Reading the interface of a minibinder against a stefin-C-like protein

The target is a stefin-C-like protein from Cebidichthys violaceus, or possibly one domain of it: MTSQLTSTDLVTMAGAEGWSDTMDANQEIQTICDQEKPQVQTMTGANYVDFKAVKYRNKSVRGGQNLIIKVFVGEDDYIHLSLYEPFDGKVQIRGVKQKRTKEDELTPFPN

The starting binder is a 73-residue miniprotein: DNVRWYNLLLKLSGTSGVRFWFAYDRRNRELELVGAKRYGPAPMTAADLARFRAKTRELLRRVRAADAAERAQ

The two are predicted to dock like this:
Amino acid sequence: MTSQLTSTDLVTMAGAEGWSDTMDANQEIQTICDQEKPQVQTMTGANYVDFKAVKYRNKSVRGGQNLIIKVFVGEDDYIHLSLYEPFDGKVQIRGVKQKRTKEDELTPFPN
Amino acid sequence: DNVRWYNLLLKLSGTSGVRFWFAYDRRNRELELVGAKRYGPAPMTAADLARFRAKTRELLRRVRAADAAERAQ
């Protein structure tokens, strides 16, 4: 059988058990990041040339999911995004942390 | 609160996939599919649908077991 069944197992229990382990970003996550990039740039004042999602964690909540995403923004520089993604509606940016490293843990944002 | 929330990512061919959202109602011990969001161009085939149904049955078994364990405490 195909190896693709293992990736569906990684997300089945999000929500009831809190935040997922850190996972590799995928096209779903990159698509969200691309859509939100203009607003992130407004919030941070930066003009990002690179904007590549690398890692994420999720938590299933009423109406959608909360996401914490590590985004590569160039020259060994990273940001963390805290987002709410509804299953039916627009993504909401909850916060941005700048000047992160490749090794920094994806911790849930306070408040 | 009698509702628990879950989601499931079903990977399709290439980089495509569908994320499904569920609400589990502890009173009737059933899952309800409440939303889905698709990414990428690949269609969901009959084989993908069969995998989704199998994974949903497995999810329900796990959720019911976790619910029973929680109630026993």

The site spans the target's N-terminal stretch around D9 to M13, helical residues Q27 and E28, and the strands and loops around S60 to Q65 and E85 to F87. The binder meets it mainly with three strands and a helix. All structures and binding outcomes here are predictions, with no affinity measurements behind them. Each variant is built on the running best and compared with it. Mutations always refer to the binder.

True or false: relative to the starting design, K37R with L59F would favor binding in the model.

Prediction: False; it would disfavor binding. On the third strand, R37 keeps the lysine's salt bridge to target E85 and hydrogen bond to the P86 backbone, and also reaches the F87 backbone. In the helix, the larger F59 leaves target T12 for V11 and M13. Elsewhere, binder R51 pairs with target D9, but binder W21 loses target E85 and binder V34 loses target F87. Neither mutation can be blamed individually, and the starting design stays.

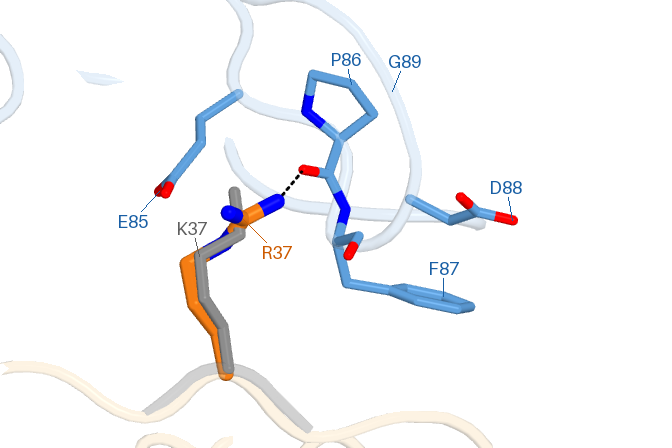
K37R near target E85, P86 and F87, with the old side chain gray, the new one orange and the target's residues blue. Here and below, any dashes link polar atoms that lie close in one sampled model; only those that persist from model to model count as bonds in the text.

Rate N7E with K55M as a modification to predicted binding.

Prediction: Very harmful, most likely. N7, on the first strand, hydrogen-bonds to target Q65, and K55, in the helix, forms a salt bridge with target D9. The variant turns a neutral amide into an acid and removes the positive partner of D9. It cannot be placed reliably on the target, so either change could be responsible.

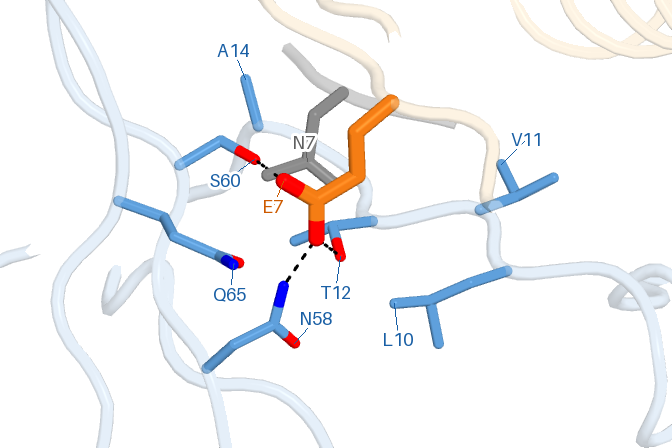
N7E with target T12, S60 and Q65.

State whether W5N is favourable or unfavourable for modelled binding.

Prediction: Neither; it looks neutral. W5, on the first strand, rests against target V61 and R62. Asparagine keeps both contacts, adds S60 and makes a backbone hydrogen bond with target A16, while binder E70 comes close to the like-charged target E17. A large ring seems dispensable here, but the running best keeps W5.

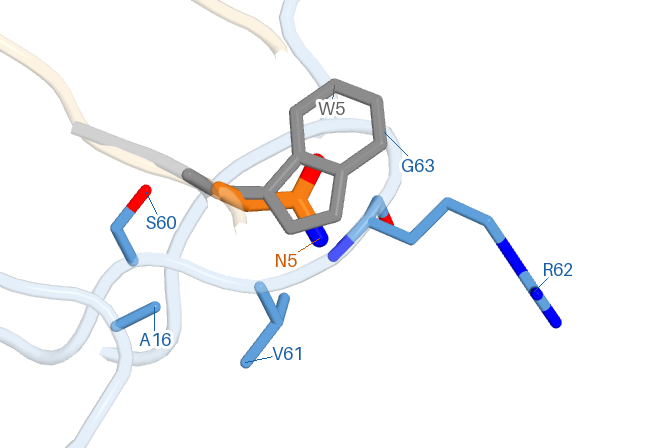
W5N with target A16, S60, V61 and R62.

Give me a call on K37L with Y39R: keep, cut, or indifferent?

Prediction: Cut; expected binding worsens greatly. Both positions lie on the third strand. Leucine cannot reproduce the lysine's bonds to target E85 and the P86 backbone, and arginine replaces a ring that lay against target Q27 and E28. No dependable complex emerges. Losing the salt bridge is a plausible cause, though this pair does not isolate it.

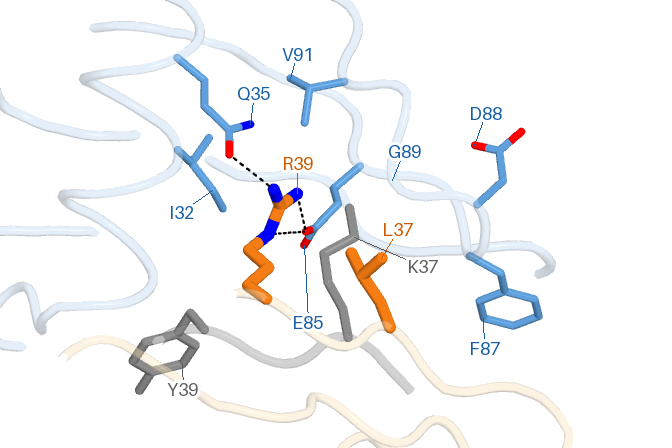
K37L and Y39R with target I32, Q35, E85 and F87.

True or false: relative to the running best, N7Y with L9F would favor binding in the model.

Prediction: False; it would strongly disfavor binding. N7 had its hydrogen bond to target Q65, while L9 only grazed target T8, V11, N26 and E28. With both replaced by aromatic rings, the binder's position becomes uncertain. The added bulk may crowd the first strand against the target.

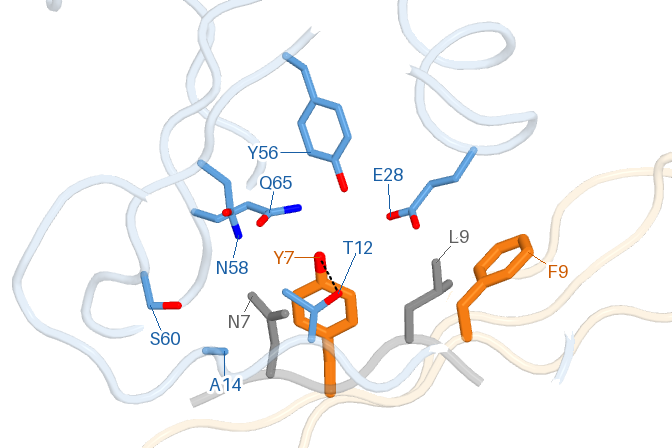
N7Y and L9F with target T12, E28, N58 and Q65.

Rate K11N as a modification to predicted binding.

Prediction: Neutral, most likely. K11, on the first strand, only brushes target S7 and T8, and asparagine is just as loosely engaged with S3 and D9. Binder W21 loses its contact with target E85 at no evident cost. Position 11 looks peripheral, and the lysine stays.

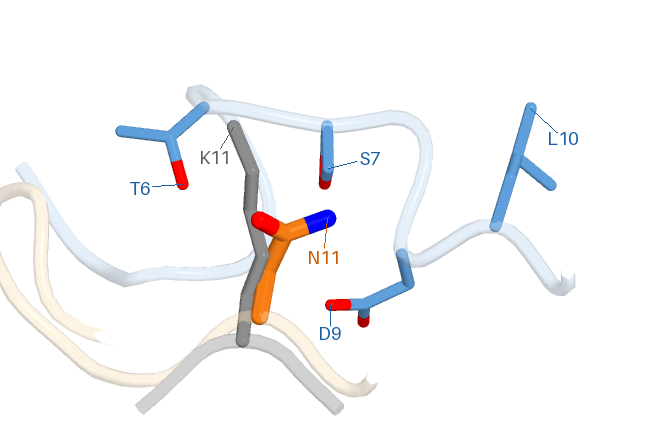
K11N with target T6, S7, D9 and L10.

State whether W21F is favourable or unfavourable for modelled binding.

Prediction: Favourable. W21, on the second strand, lies against target G64, Q65, E85 and F87 and hydrogen-bonds to the G64 backbone. Phenylalanine gives up that bond and the E85 contact but keeps the rest. Binder N7 gains hydrogen bonds to target S60 as binder Y6 loses its own, and binder K37 settles against target E85. The smaller ring may let its neighbours sit better. This variant becomes the running best.

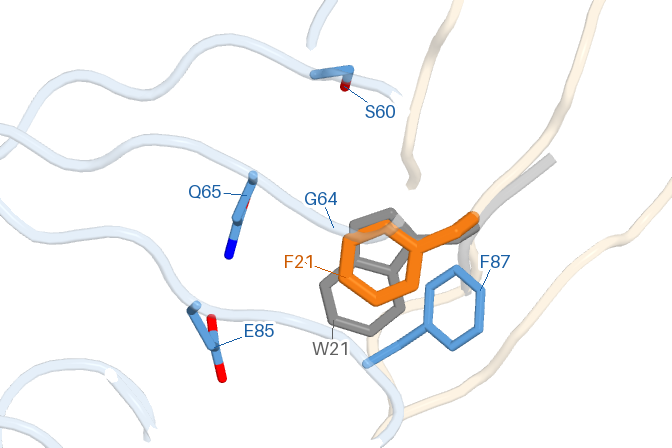
W21F with target G64, Q65, E85 and F87.

Give me a call on K11T with K37R: keep, cut, or indifferent?

Prediction: Keep; expected binding improves. K11 had come to rest on target T8, whereas threonine only skims T6 and S7. R37 retains the bonds to target E85 and the P86 backbone, lies against F87 and adds a hydrogen bond to the G89 backbone. Arginine's broad, donor-rich tip plausibly suits this loop. Still, K37R fared worse alongside L59F in the starting design, and neither mutation is tested alone. Both join W21F in the running best.

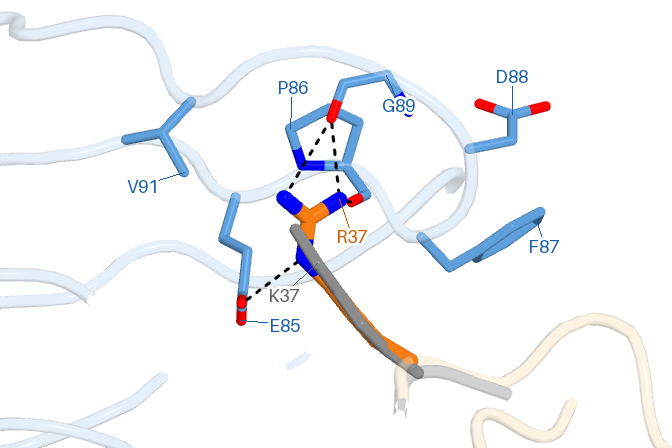
K37R with target E85, P86, F87 and G89.

True or false: relative to the running best, W5N with N7Y would favor binding in the model.

Prediction: False; it would strongly disfavor binding. In the running best, W5 covers target S60, V61 and R62, and N7 pairs its backbone with target T12 while hydrogen-bonding to T12 and Q65. The variant has no trustworthy placement. Because W5N alone was neutral earlier, suspicion falls on N7Y, whose ring may not fit where the small amide does.

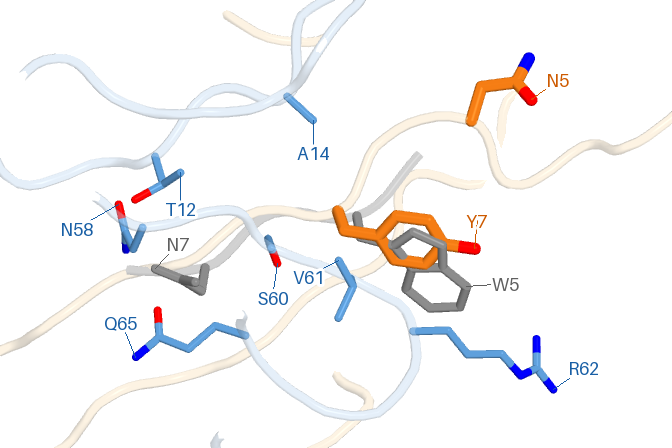
N7Y and W5N, laid onto the earlier design's pose, with target T12, S60, V61, R62 and Q65.

Rate R37M as a modification to predicted binding.

Prediction: Very harmful, most likely. Methionine still lies against target E85 and F87, but the salt bridge to E85 and the hydrogen bonds to the P86 and G89 backbones disappear. As a lone mutation, this is good evidence that position 37 needs its charged, hydrogen-bonding tip as well as its length.

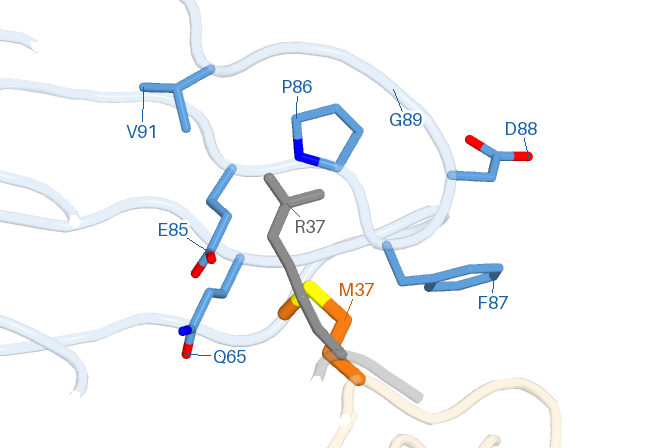
R37M with target E85, P86, F87 and G89.

State whether Y6M with G35M is favourable or unfavourable for modelled binding.

Prediction: Strongly unfavourable. In the running best, Y6 on the first strand lies against target M13 and again makes a backbone hydrogen bond to target S60. M6 keeps only the M13 contact. On the third strand, M35 presses against target F87, which glycine hardly reached. That added contact does not rescue the variant, and the share of each mutation in the loss is unknown.

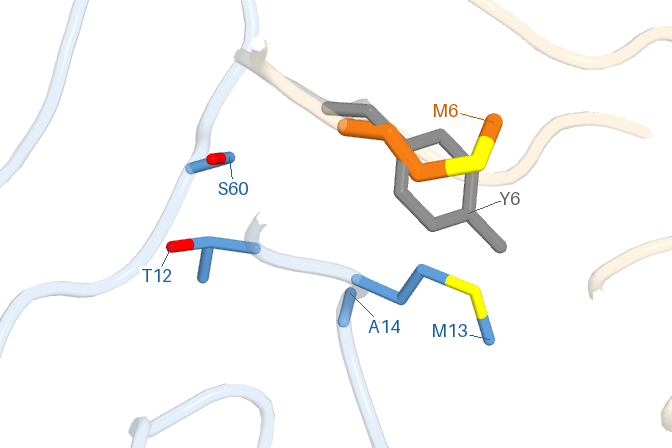
Y6M with target T12, M13, A14 and S60.

Give me a call on W5Y: keep, cut, or indifferent?

Prediction: Indifferent; expected binding is flat. Tyrosine covers target S60, V61 and R62 just as tryptophan does. Together with the asparagine result, this suggests that the patch accepts quite different side chains. W5 remains.

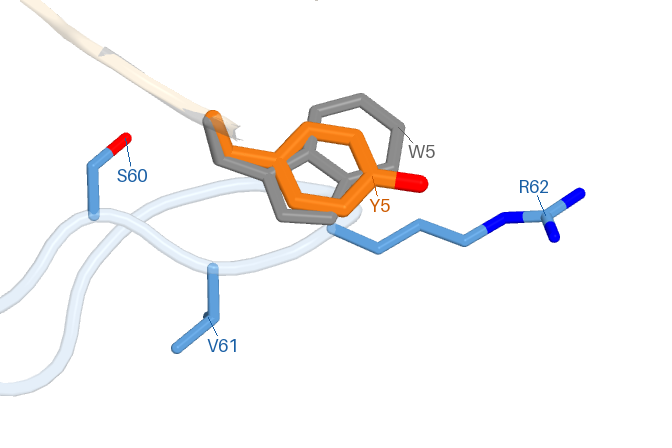
W5Y with target S60, V61 and R62.

True or false: relative to the running best, K55A would favor binding in the model.

Prediction: False; binding would be essentially unaffected. K55 formed a salt bridge with target D9 in the starting design, but in the running best it only grazes that residue. Alanine makes similarly faint contact with target L5 and L10. There was apparently little left to lose, and K55 stays.

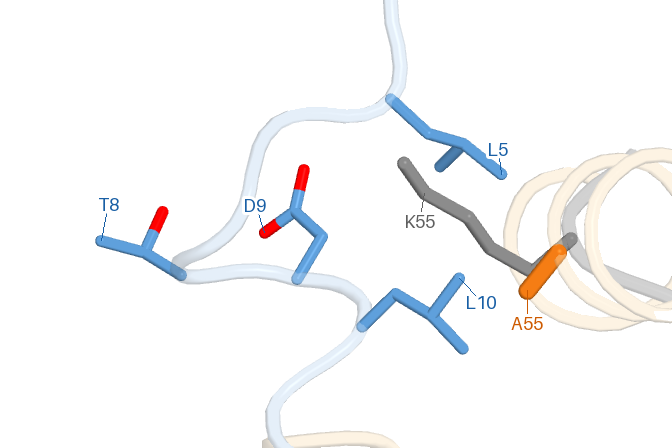
K55A with target L5, T8, D9 and L10.

Rate Y39R as a modification to predicted binding.

Prediction: Harmful, most likely. Y39 lies against target Q27 and E28. Arginine leaves Q27, touches I32 and forms salt bridges with target E28 and E85. Binder T11 gains contact with target T8, but binder R19 loses its hydrogen bond to target Y56. Both acids already have partners in binder R19 and R37, so another arginine may compete with them while giving up useful ring contact.

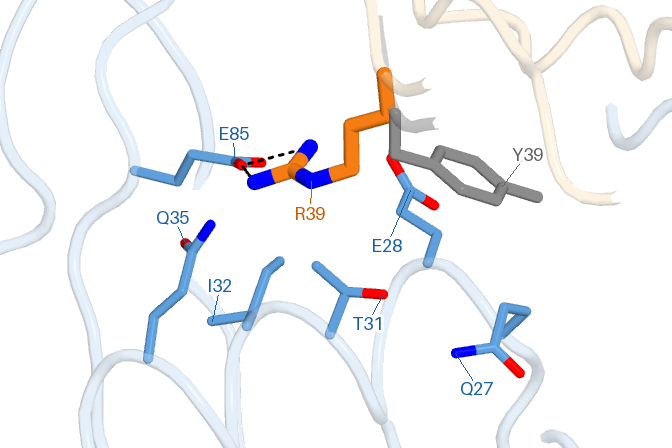
Y39R with target Q27, E28, I32 and E85.

State whether L9E is favourable or unfavourable for modelled binding.

Prediction: Unfavourable. In the running best, L9 nestles against target L10 and pairs with its backbone. Glutamate loses both interactions and hydrogen-bonds to target N26 instead, which puts its negative charge near target E28. Binder R19 also loses its bond to target Y56. Repulsion and lost hydrophobic contact probably both contribute.

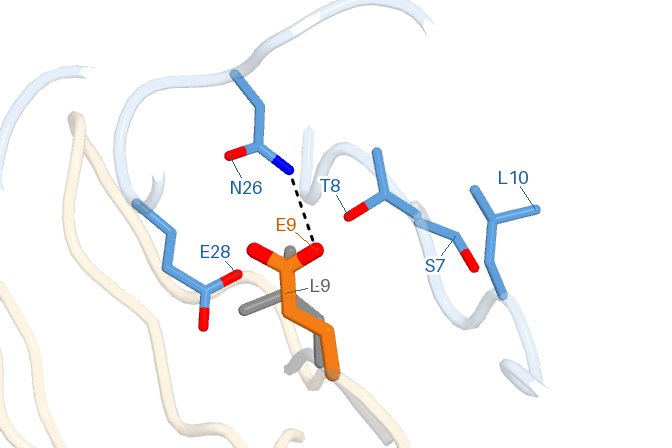
L9E with target L10, N26 and E28.

Give me a call on W5N with L9N: keep, cut, or indifferent?

Prediction: Cut; expected binding worsens greatly. Asparagines replace the ring over target S60 to R62 and the leucine beside target L10, and the model finds no convincing complex. The earlier tolerance of W5N points toward L9N, in line with a preference for leucine at 9, although the two changes may compound each other.

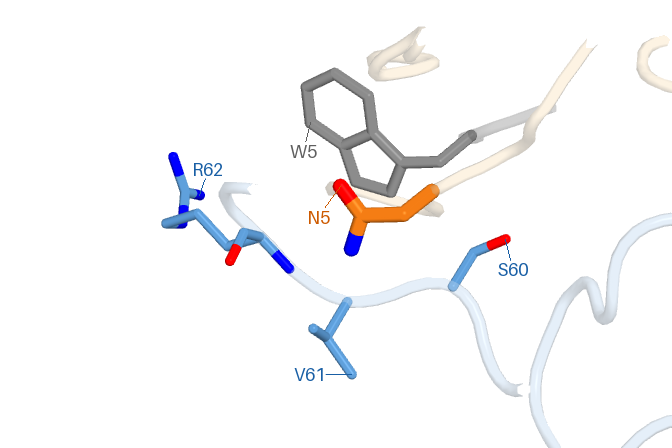
W5N with target S60, V61 and R62.

True or false: relative to the running best, Y6L would favor binding in the model.

Prediction: False; it would disfavor binding. Leucine keeps the contact with target M13, but the backbone hydrogen bond to target S60 is lost, as it was with methionine. Any of these residues has the backbone to make that bond, so the tyrosine ring may help by holding the strand in position.

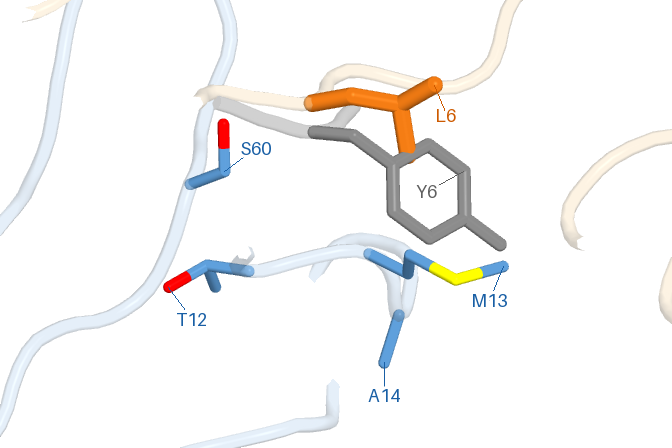
Y6L with target T12, M13, A14 and S60.

Rate Y6S as a modification to predicted binding.

Prediction: Very harmful, most likely. Serine has a hydroxyl, like tyrosine, but none of the bulk that lay against target M13, and the binder can no longer be positioned with confidence. Since leucine costs less, hydrophobic surface seems to matter here, with tyrosine the best of the residues tried.

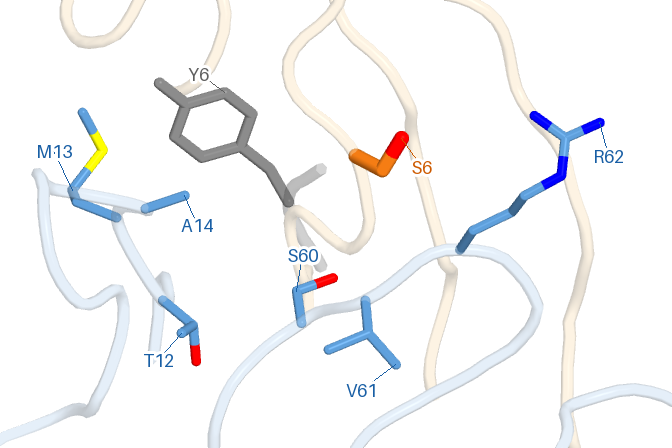
Y6S, laid onto the earlier design's pose, with target M13, A14 and S60.

State whether F21A with A36Q is favourable or unfavourable for modelled binding.

Prediction: Strongly unfavourable. F21A removes the ring that sits against target G64, Q65 and F87, while A36Q lengthens a third-strand residue that had only slight contact with target F87. The resulting arrangement is too uncertain to read. An emptied space at 21 is a reasonable explanation, but crowding by glutamine cannot be excluded.

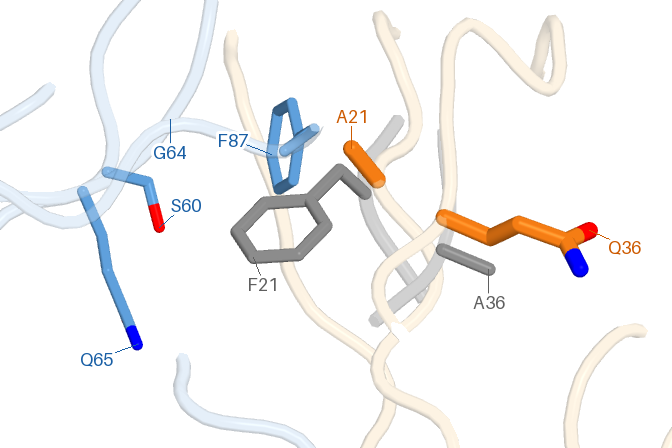
F21A and A36Q with target G64, Q65 and F87.

The best design overall carries K11T, W21F and K37R. It is predicted to bind far better than the start, and its modelled interface is confident: DNVRWYNLLLTLSGTSGVRFFFAYDRRNRELELVGARRYGPAPMTAADLARFRAKTRELLRRVRAADAAERAQ

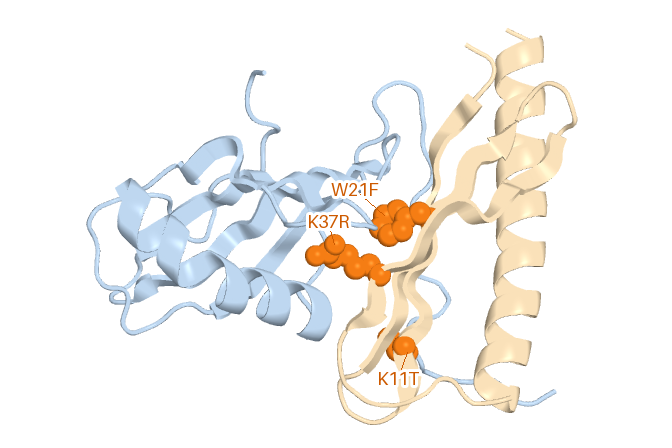
The whole final complex, with the target pale blue, the binder pale orange and the side chains that differ from the start as orange spheres.

The predictions favor a binder whose first strand runs along the target's N-terminal stretch, with tyrosine at 6 against target M13, asparagine at 7 bonding to target T12 and Q65, and leucine at 9 beside target L10. The case for N7 rests on paired mutations only. They also favor phenylalanine over tryptophan at 21, against target G64, Q65 and F87, and a positive hydrogen-bond donor at 37, arginine in the best design, for target E85 and the neighbouring loop backbone. Tyrosine at 39 suits target Q27 and E28. Binder R19, paired with target E28, and the helix contacts from L59, R62 and V63 to target V11 and M13 complete the core of the modelled interface, though none was varied alone.

Binder positions 5, 11 and 55 look tolerant. The predictions argue against replacing the ring at 6 with a smaller side chain, putting an acid at 9, removing the charge at 37 or adding an arginine at 39. Less directly, they warn against bulk or negative charge at 7 and against shrinking 21 to alanine.